# Fitting an antibody to a bacterial HPt domain

The binder covers a mostly helical surface of a bacterial HPt domain-containing protein, where hydrophobic side chains lie among polar and charged ones. It is an antibody Fv with heavy (H:) and light (L:) chains. Unprefixed residues belong to the target, and numbering runs sequentially along each chain rather than following an antibody scheme.

Target sequence: MSNLAACDYSEAMQRVGGDFALLSQVLVIFLDEMPKMKVAIRKNAEEGNSRLLWNESHKMKGAAGHFGGAELVHILEQIEACAKKDDFPAVIGLLTSLTQAVERFKACVSQWQNTPGNTVIV

Starting antibody: VH: EVKLVESGGGLVQPGGSLKLSCATSGFKFSKFDMYWVRQNSEKRLEWVAFIEPDGSETFYADIVKGRFTISRDNAKNTLYLQMSRLKSEDTAMYYCTRAIRLFDFDGFLIFILNDWGQGTLVTVSA VL: DIQMTQTTSSLSASLGDRVTISCRASQDINNKLNWYQQKPDGTVKLLIFYSKHLKSGVPSRFSGSGSGTDYSLTISNLEQEDIATYFCQQFYNFPLTFGGGTKLEIL

Backbone model:
């Protein structure tokens, strides 16, 4: 598991120009997409669709990077590498780690809304 | 407060030149993509040019390539558009915009023209 | 390039009405669409991004919907300040492209 960050508020805020309201809304978009990405990763690994598996893993990795999600990025890099080798059992074996990293990411970013001076944007 | 103020528009004859400026404040100018967008007499919006934060890459709409040059002075927080060999079809209100874009592998997670200036009018007429 | 079409160029409505402005893309853009408001004085503001997310400070009477190629902006309980021209804009692919605009007038 690691010393890798689950999220990085300072990095994410810089990417949106210091606009927390915008960051919050973009984060909602990513959080809404994550379950679909996880389902697609599992499905493509189970069906042996290596190209689609790599594409979905790569997409999720890029998005997580915008929020400083180094732990998610690391797990998704491992999934990408396994997809290139058609090692679908290894991908299935990583899905528990991916789910745990997703939950740590969600917990980490949820604290951004509790930072003094920030407000929850619906 | 983000502010974008365009200047340098005016009336020119075909074949003429103008240089537009956009003075910015309220944000770290050197960290953001900047765009010129124009609105013609039929009220249609179209992109003109954009420049990356450090000025290393510039991009142009096909219809202005070779005639327009986008540039920035990050020390002065100012965006520029040098326009040459102007045509009547270049008549438009020119807007300076600050873009916010975030990528995923398949393109953009988000790409918005978040902040707009008031515009500066360029009229190309004989 | 992805072409964005707003077939209604001008729309008249009464205060308090609900109006819907349509935008069609020449291909599936996967909800990667923004809406902008241009006031009569030329001021342009982002209203909605990613099909349905209201920008901070935008009144809740504005909403966005749609998927695939077909998108809509709805204004409920129309107010005098809503006199403006509304533009859709896709960000699925570069270059960014805009719809032709829908001018809203209040009777």
């Amino acid at each position: 598991m690691s010393n890798l960050a689950a999220c990085d508020y300072s990095e994410a805020m810089q990417r949106v120009g210091g606009d927390f309201a915008l960051l919050s809304q973009v984060l909602v978009i990513f959080l809404d997409e994550m379950p679909k990405m996880k389902v697609a990763i599992r499905k493509n690994a189970e069906e042996g669709n290596s190209r689609l598996l790599w594409n979905e893993s790569h997409k999720m990795k890029g998005a997580a990077g915008h929020f400083g999600g180094a732990e998610l990025v690391h797990i998704l890099e491992q999934i990408e590498a396994c997809a290139k080798k058609d090692d679908f059992p290894a991908v299935i074996g990583l899905l528990t780690s991916l789910t745990q990293a997703v939950e740590r990411f969600k917990a980490c970013v949820s604290q951004w809304q509790n930072t003094p001076g920030n407000t929850v944007i619906v | 407060e983000v502010k974008l103020v365009e200047s340098g528009g005016g009336l020119v004859q075909p074949g003429g030149s103008l240089k537009l400026s956009c003075a910015t404040s309220g944000f770290k100018f050197s960290k953001f993509d900047m765009y010129w967008v124009r609105q013609n007499s039929e009220k249609r919006l179209e992109w003109v040019a954009f420049i990356e934060p450090d000025g290393s890459e510039t991009f142009y709409a096909d219809i202005v390539k070779g005639r327009f040059t986008i540039s920035r002075d990050n020390a002065k927080n100012t965006l520029y558009l040098q326009m040459s060999r102007l045509k009547s079809e270049d008549t438009a209100m020119y807007y300076c915009t600050r873009a916010i874009r975030l990528f995923d592998f398949d393109g953009f997670l988000i790409f918005i023209l978040n902040d707009w200036g008031q515009g500066t009018l360029v009229t190309v007429s004989a | 390039d992805i072409q964005m079409t707003q077939t209604t160029s001008s729309l008249s409505a009464s205060l308090g009405d609900r109006v819907t402005i349509s935008c069609r893309a020449s291909q599936d853009i996967n909800n990667k669409l923004n809406w902008y408001q241009q006031k009569p004085d030329g001021t342009v503001k982002l209203l909605i991004f990613y099909s349905k997310h209201l920008k901070s400070g935008v009144p809740s009477r504005f909403s966005g919907s749609g998927s695939g190629t077909d998108y809509s902006l709805t204004i409920s309980n129309l107010e005098q300040e809503d006199i403006a021209t509304y533009f859709c804009q896709q960000f699925y692919n570069f270059p960014l492209t805009f719809g032709g605009g829908t001018k809203l007038e209040i009777l």

All structures and binding changes here come from a model's predictions, and none is measured. Each mutant is built on and compared with the current lead, the best design so far, and replaces it only if predicted to bind better.

## 1. H:Phe105

Is the mutant with alanine in place of H:Phe105 a stronger binder than the current lead? No, it is predicted to be equivalent. This CDR-H3 phenylalanine only grazes Lys59, while alanine settles against His58. The ring apparently contributes little in this design.

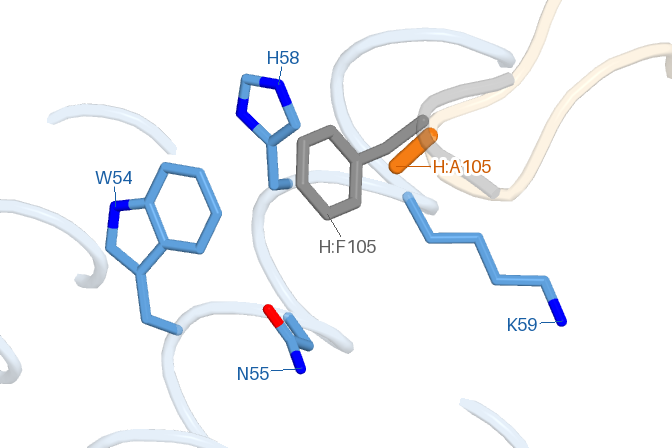
Alanine in place of H:Phe105 near Trp54, His58 and Lys59, with the old side chain gray, the new one orange and target residues blue. Dashes in these pictures mark polar contacts in a single prediction; the discussion ignores those that don't recur across predictions.

## 2. L:Leu54

If we put methionine in place of L:Leu54, does the binder hold on any differently? Not really; the predicted hold is much as before. This CDR-L2 position hydrogen-bonds to Gln25 through its backbone, which methionine does just as leucine does.

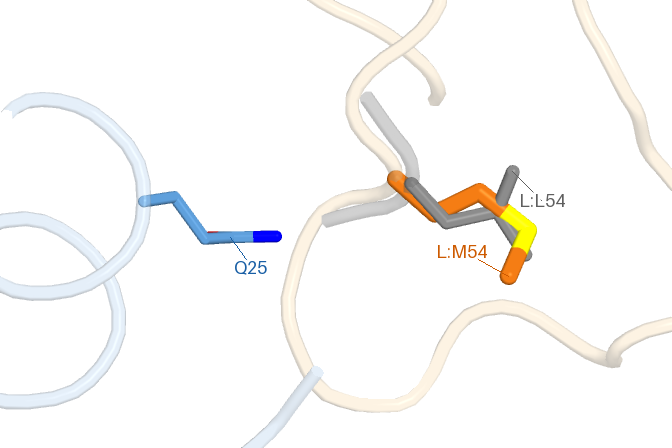
Methionine in place of L:Leu54, beside Gln25.

## 3. L:His53

What does asparagine in place of L:His53 do to complex formation? It is predicted to leave it about the same. The histidine, in CDR-L2, rests against Ile29, whereas asparagine merely brushes Gln25. That packing seems dispensable at this stage.

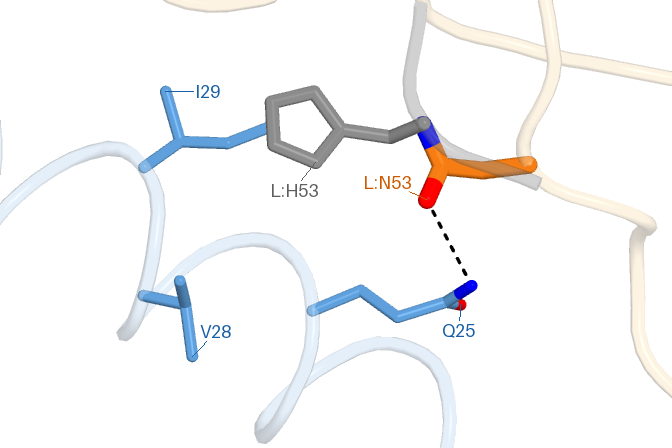
Asparagine in place of L:His53, near Gln25, Val28 and Ile29.

## 4. L:Phe49

Would one anticipate weaker binding with histidine in place of L:Phe49? Yes, weaker binding is predicted. This framework phenylalanine lies against Leu22 and Gln25. The mutant cannot be placed reliably on the target, so its contacts are unknown, but a smaller, more polar ring is plausibly a poorer partner for Leu22.

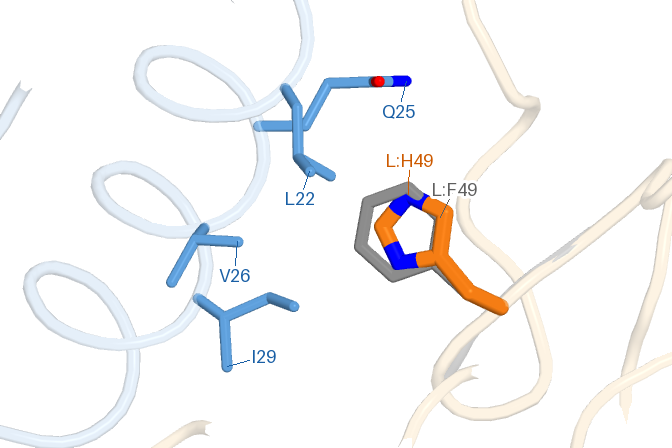
Histidine in place of L:Phe49, laid onto the earlier pose near Leu22, Gln25, Val26 and Ile29.

## 5. H:Leu102

Does asparagine in place of H:Leu102 make a stronger binder? No, it is predicted to be weaker. The leucine, in CDR-H3, fits against Val26 and His66, and the mutant's docking is again too uncertain to read. Asparagine is similar in size but polar, suggesting that this spot needs a hydrophobic surface.

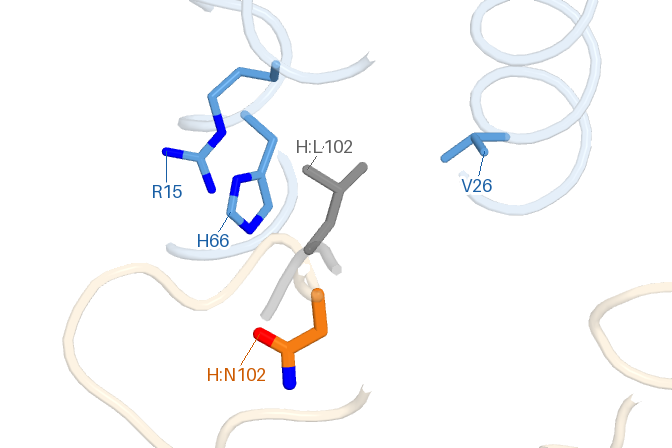
Asparagine in place of H:Leu102, laid onto the earlier pose near Arg15, Val26 and His66.

## 6. H:Phe105

With tyrosine in place of H:Phe105, does the binder's hold change? Not appreciably, according to the prediction. Tyrosine lies against Trp54, His58 and Lys59, where phenylalanine only skims Lys59. Broader contact does not by itself guarantee a predicted gain.

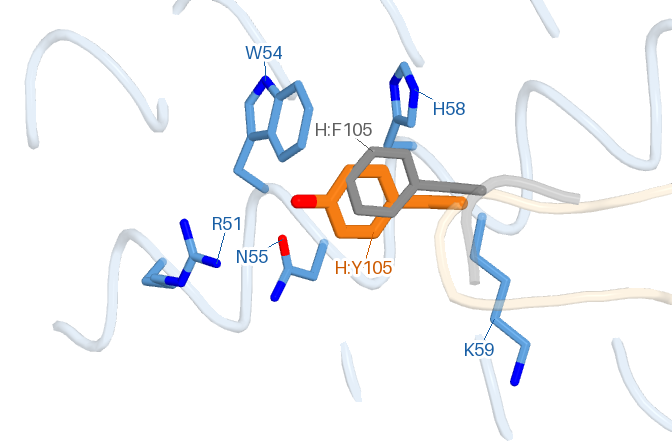
Tyrosine in place of H:Phe105, near Trp54, His58 and Lys59.

## 7. L:Leu54

How does valine in place of L:Leu54 affect complex formation? Complex formation is predicted to be favored, and this mutant becomes the current lead. The backbone hydrogen bond to Gln25 persists, so the contacts do not explain the gain. Valine branches closer to the backbone than leucine or methionine and may help hold the loop in a suitable shape.

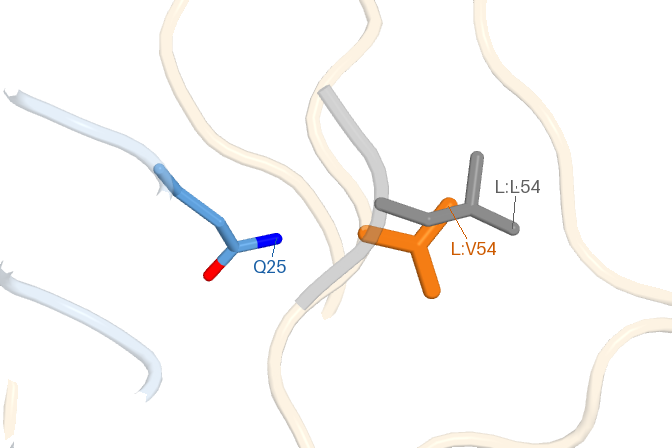
Valine in place of L:Leu54, beside Gln25.

## 8. L:Lys55

Would one expect threonine in place of L:Lys55 to bind less well than the current lead? Yes, weaker binding is expected. This CDR-L2 lysine forms a salt bridge with Asp19, while the short, neutral threonine scarcely reaches Gln25.

The binder also shifts. H:Arg98 takes over pairing with Asp19, H:Phe32 meets Leu22, and H:Ile100 trades Val16 for Val26. H:Leu102 leaves Arg15, and H:Phe103 loses its backbone hydrogen bond to His66. The original salt bridge therefore seems to help position the whole antibody.

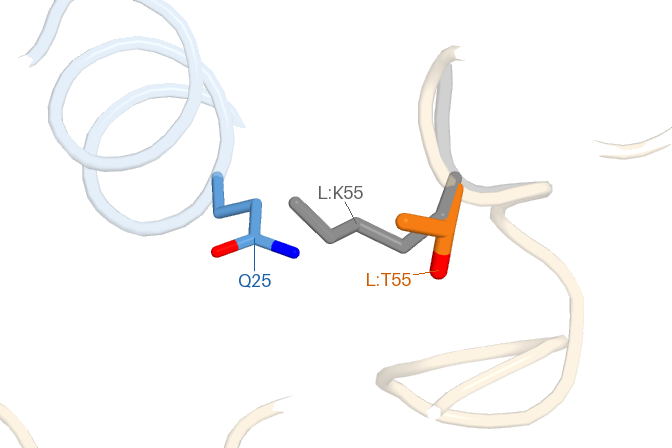
Threonine in place of L:Lys55 near Gln25, with the old binder laid onto the new pose.

## 9. H:Asp106

Is the mutant with proline in place of H:Asp106 a stronger binder? Yes, it is predicted to be far stronger, and it becomes the current lead, keeping L:Val54. The aspartate forms a salt bridge with Lys59, while proline has no lasting contact with the target, so direct contacts cannot account for the gain. Proline restricts the backbone and may steady CDR-H3 in a shape that fits, outweighing the lost charge pair.

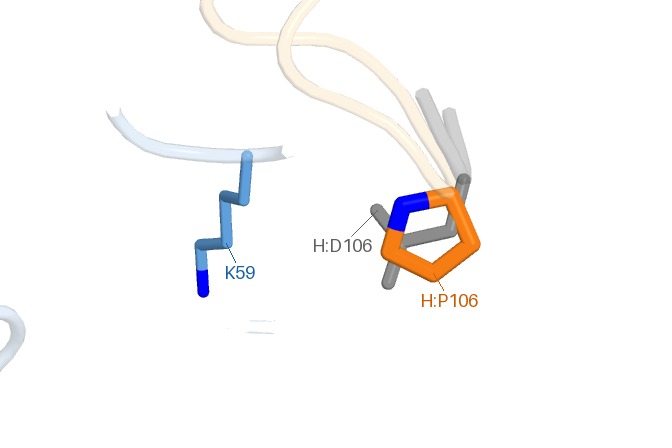
Proline in place of H:Asp106, near Lys59.

## 10. H:Phe105

If we swap in serine in place of H:Phe105, does the binder hold on differently? Yes, it is predicted to lose hold. In the current lead the ring rests on Trp54 and His58, but serine reaches only His58. New contacts of H:Phe103 with His66 and H:Ile110 with Ile29 do not compensate. Although alanine is tolerated in the starting design, the ring now appears to matter, probably through its packing on Trp54.

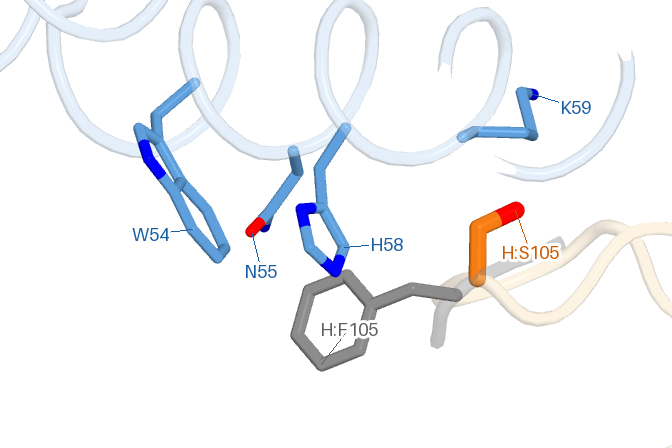
Serine in place of H:Phe105, near Trp54, His58 and Lys59.

## 11. L:Phe91

What does tyrosine in place of L:Phe91 mean for complex formation? It is predicted to be disfavored. Neither residue at this CDR-L3 position touches the target consistently, so the contacts offer no explanation. The added hydroxyl might disturb packing within the antibody.

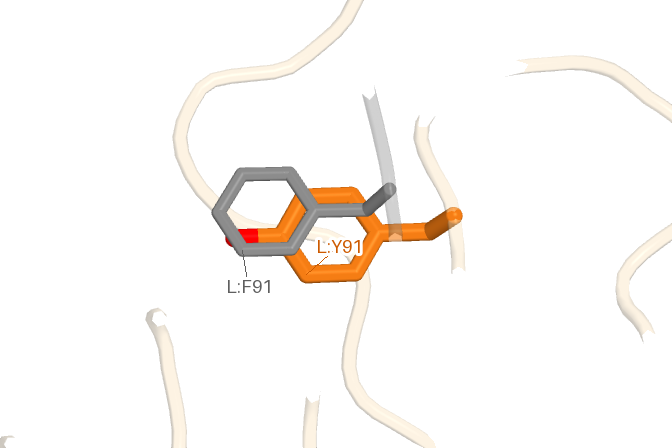
Tyrosine in place of L:Phe91, with no target residue close enough to draw.

## 12. H:Asp104

Would one anticipate poorer binding with leucine in place of H:Asp104? Yes, much poorer binding is predicted. The aspartate, in CDR-H3, sits against Lys59. Leucine instead contacts Val26 and His66, while H:Phe105 picks up Lys59. The edit removes a negative charge beside the lysine, and the hydrophobic replacement may also pull the loop out of shape.

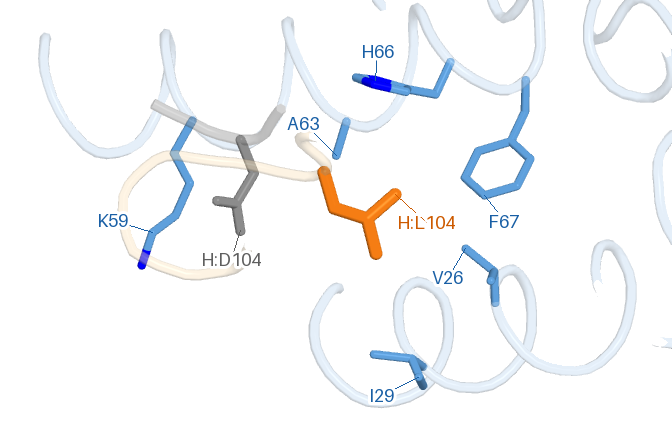
Leucine in place of H:Asp104, near Val26, Lys59 and His66.

## 13. H:Phe103

Does proline in place of H:Phe103 give a stronger binder than the current lead? No, the two are predicted to be equivalent. The backbone hydrogen bond from this CDR-H3 position to His66 survives, suggesting that it matters more than the ring. L:Lys32 comes close to the like-charged Lys59, with no evident net cost.

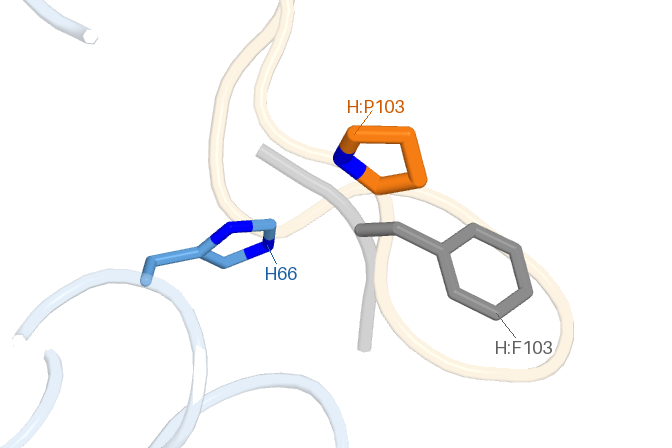
Proline in place of H:Phe103, beside His66.

## 14. L:His53

With asparagine in place of L:His53, now in the current lead, does the hold change? Yes, it is predicted to loosen. Both residues contact Ile29, but the mutant loses the contact between H:Phe105 and Trp54. That indirect loss may explain why the edit costs something here but not in mutant 3, whose parent lacks that contact.

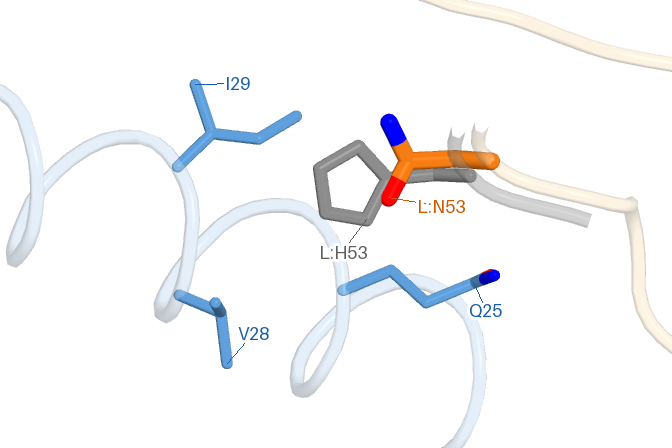
Asparagine in place of L:His53, near Gln25, Val28 and Ile29.

## 15. H:Leu102

What follows for complex formation from serine in place of H:Leu102? It is predicted to be strongly disfavored. Leucine now lies against Arg15 and His66, whereas serine only just reaches His66. H:Phe105 also comes away from Trp54 and His58. Together with the asparagine mutant, this suggests that a sizeable hydrophobic side chain here anchors the loop.

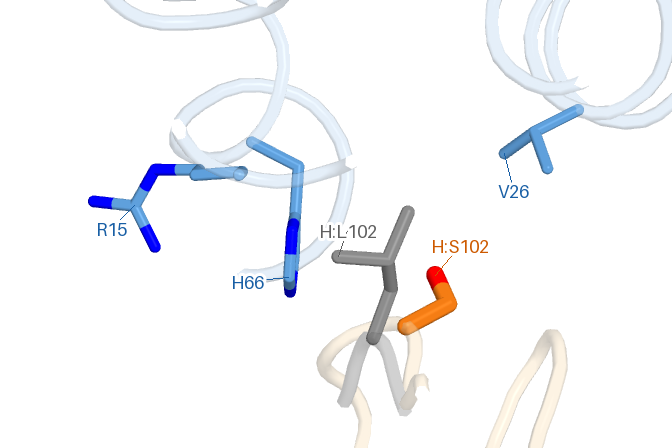
Serine in place of H:Leu102, near Arg15, Val26 and His66.

## 16. H:Phe105

Would one expect threonine in place of H:Phe105 to bind less well? Yes, weaker binding is expected. Threonine keeps His58 and gains Lys59 but misses Trp54. H:Asp104 leaves Lys59, while H:Leu102 gains Val16 and H:Phe103 settles on Ala63 and His66. As with serine, scattered new contacts seem unable to replace the ring on Trp54.

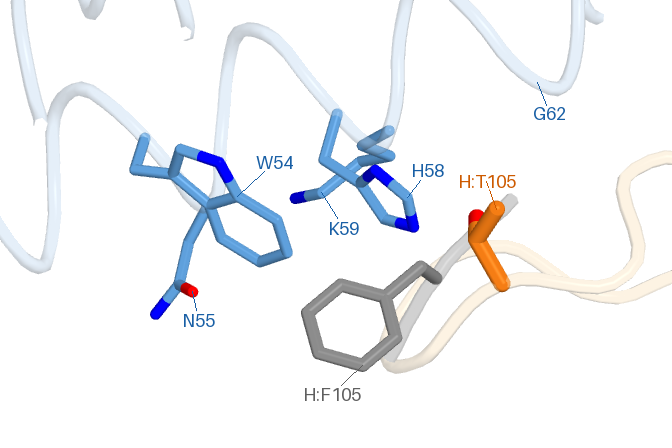
Threonine in place of H:Phe105, near Trp54, His58 and Lys59.

## 17. L:Tyr50

Is the mutant with methionine in place of L:Tyr50 a stronger binder? No, it is predicted to be weaker. This CDR-L2 tyrosine covers Ile29, whereas methionine makes no stable target contact, and H:Ile110 meets Ile29 instead. A broad, rigid ring probably suits this patch better than a flexible chain.

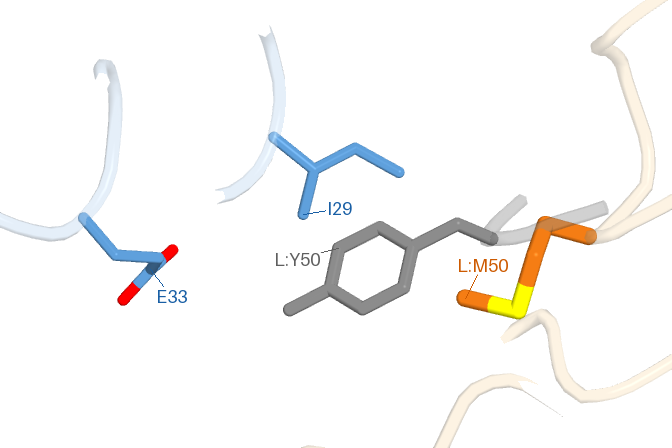
Methionine in place of L:Tyr50, near Ile29 and Glu33.

## What this target wants

The best design overall is mutant 9, carrying valine in place of L:Leu54 and proline in place of H:Asp106. It is predicted to bind far better than the start, with moderate confidence in the modelled interface.

Final antibody: VH: EVKLVESGGGLVQPGGSLKLSCATSGFKFSKFDMYWVRQNSEKRLEWVAFIEPDGSETFYADIVKGRFTISRDNAKNTLYLQMSRLKSEDTAMYYCTRAIRLFDFPGFLIFILNDWGQGTLVTVSA VL: DIQMTQTTSSLSASLGDRVTISCRASQDINNKLNWYQQKPDGTVKLLIFYSKHVKSGVPSRFSGSGSGTDYSLTISNLEQEDIATYFCQQFYNFPLTFGGGTKLEIL

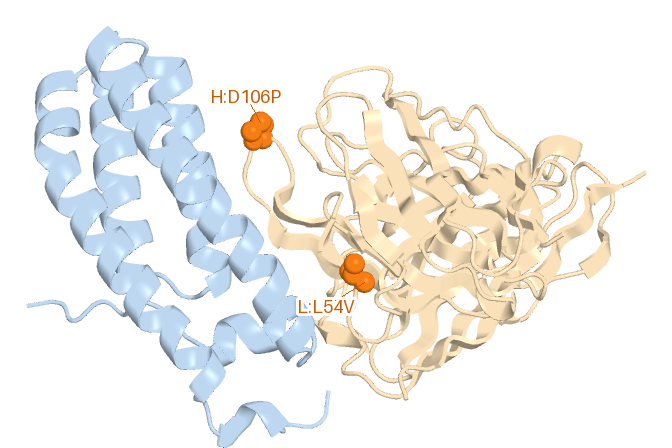
The final complex, with the target pale blue, the binder pale orange and the side chains that differ from the start as orange spheres.

The predictions favor hydrophobic and aromatic cover for Leu22, Val26 and Ile29. The light chain supplies the rings of L:Phe49, L:Tyr50 and L:His53, while H:Leu109, H:Ile110 and H:Ile112, untested here, add aliphatic packing. They also favor a bulky hydrophobic H:Leu102 against Arg15 and His66 and, in the final design, an aromatic H:Phe105 on Trp54 and His58.

Among polar features, the predictions favor a positive L:Lys55 opposite Asp19 and an acidic H:Asp104 beside Lys59. Backbone hydrogen bonds to Gln25 and His66 leave some freedom of side chain at L:54 and H:103. Valine at L:54 and proline at H:106 are preferred, perhaps because they shape the loops.

The predictions argue against polar replacements for L:Phe49 or H:Leu102, small polar residues at H:105, leucine at H:104 and a hydroxyl added to L:Phe91. They also caution against removing the L:Lys55 charge or the L:Tyr50 ring, and against assuming that an edit tolerated in one design stays harmless in the next.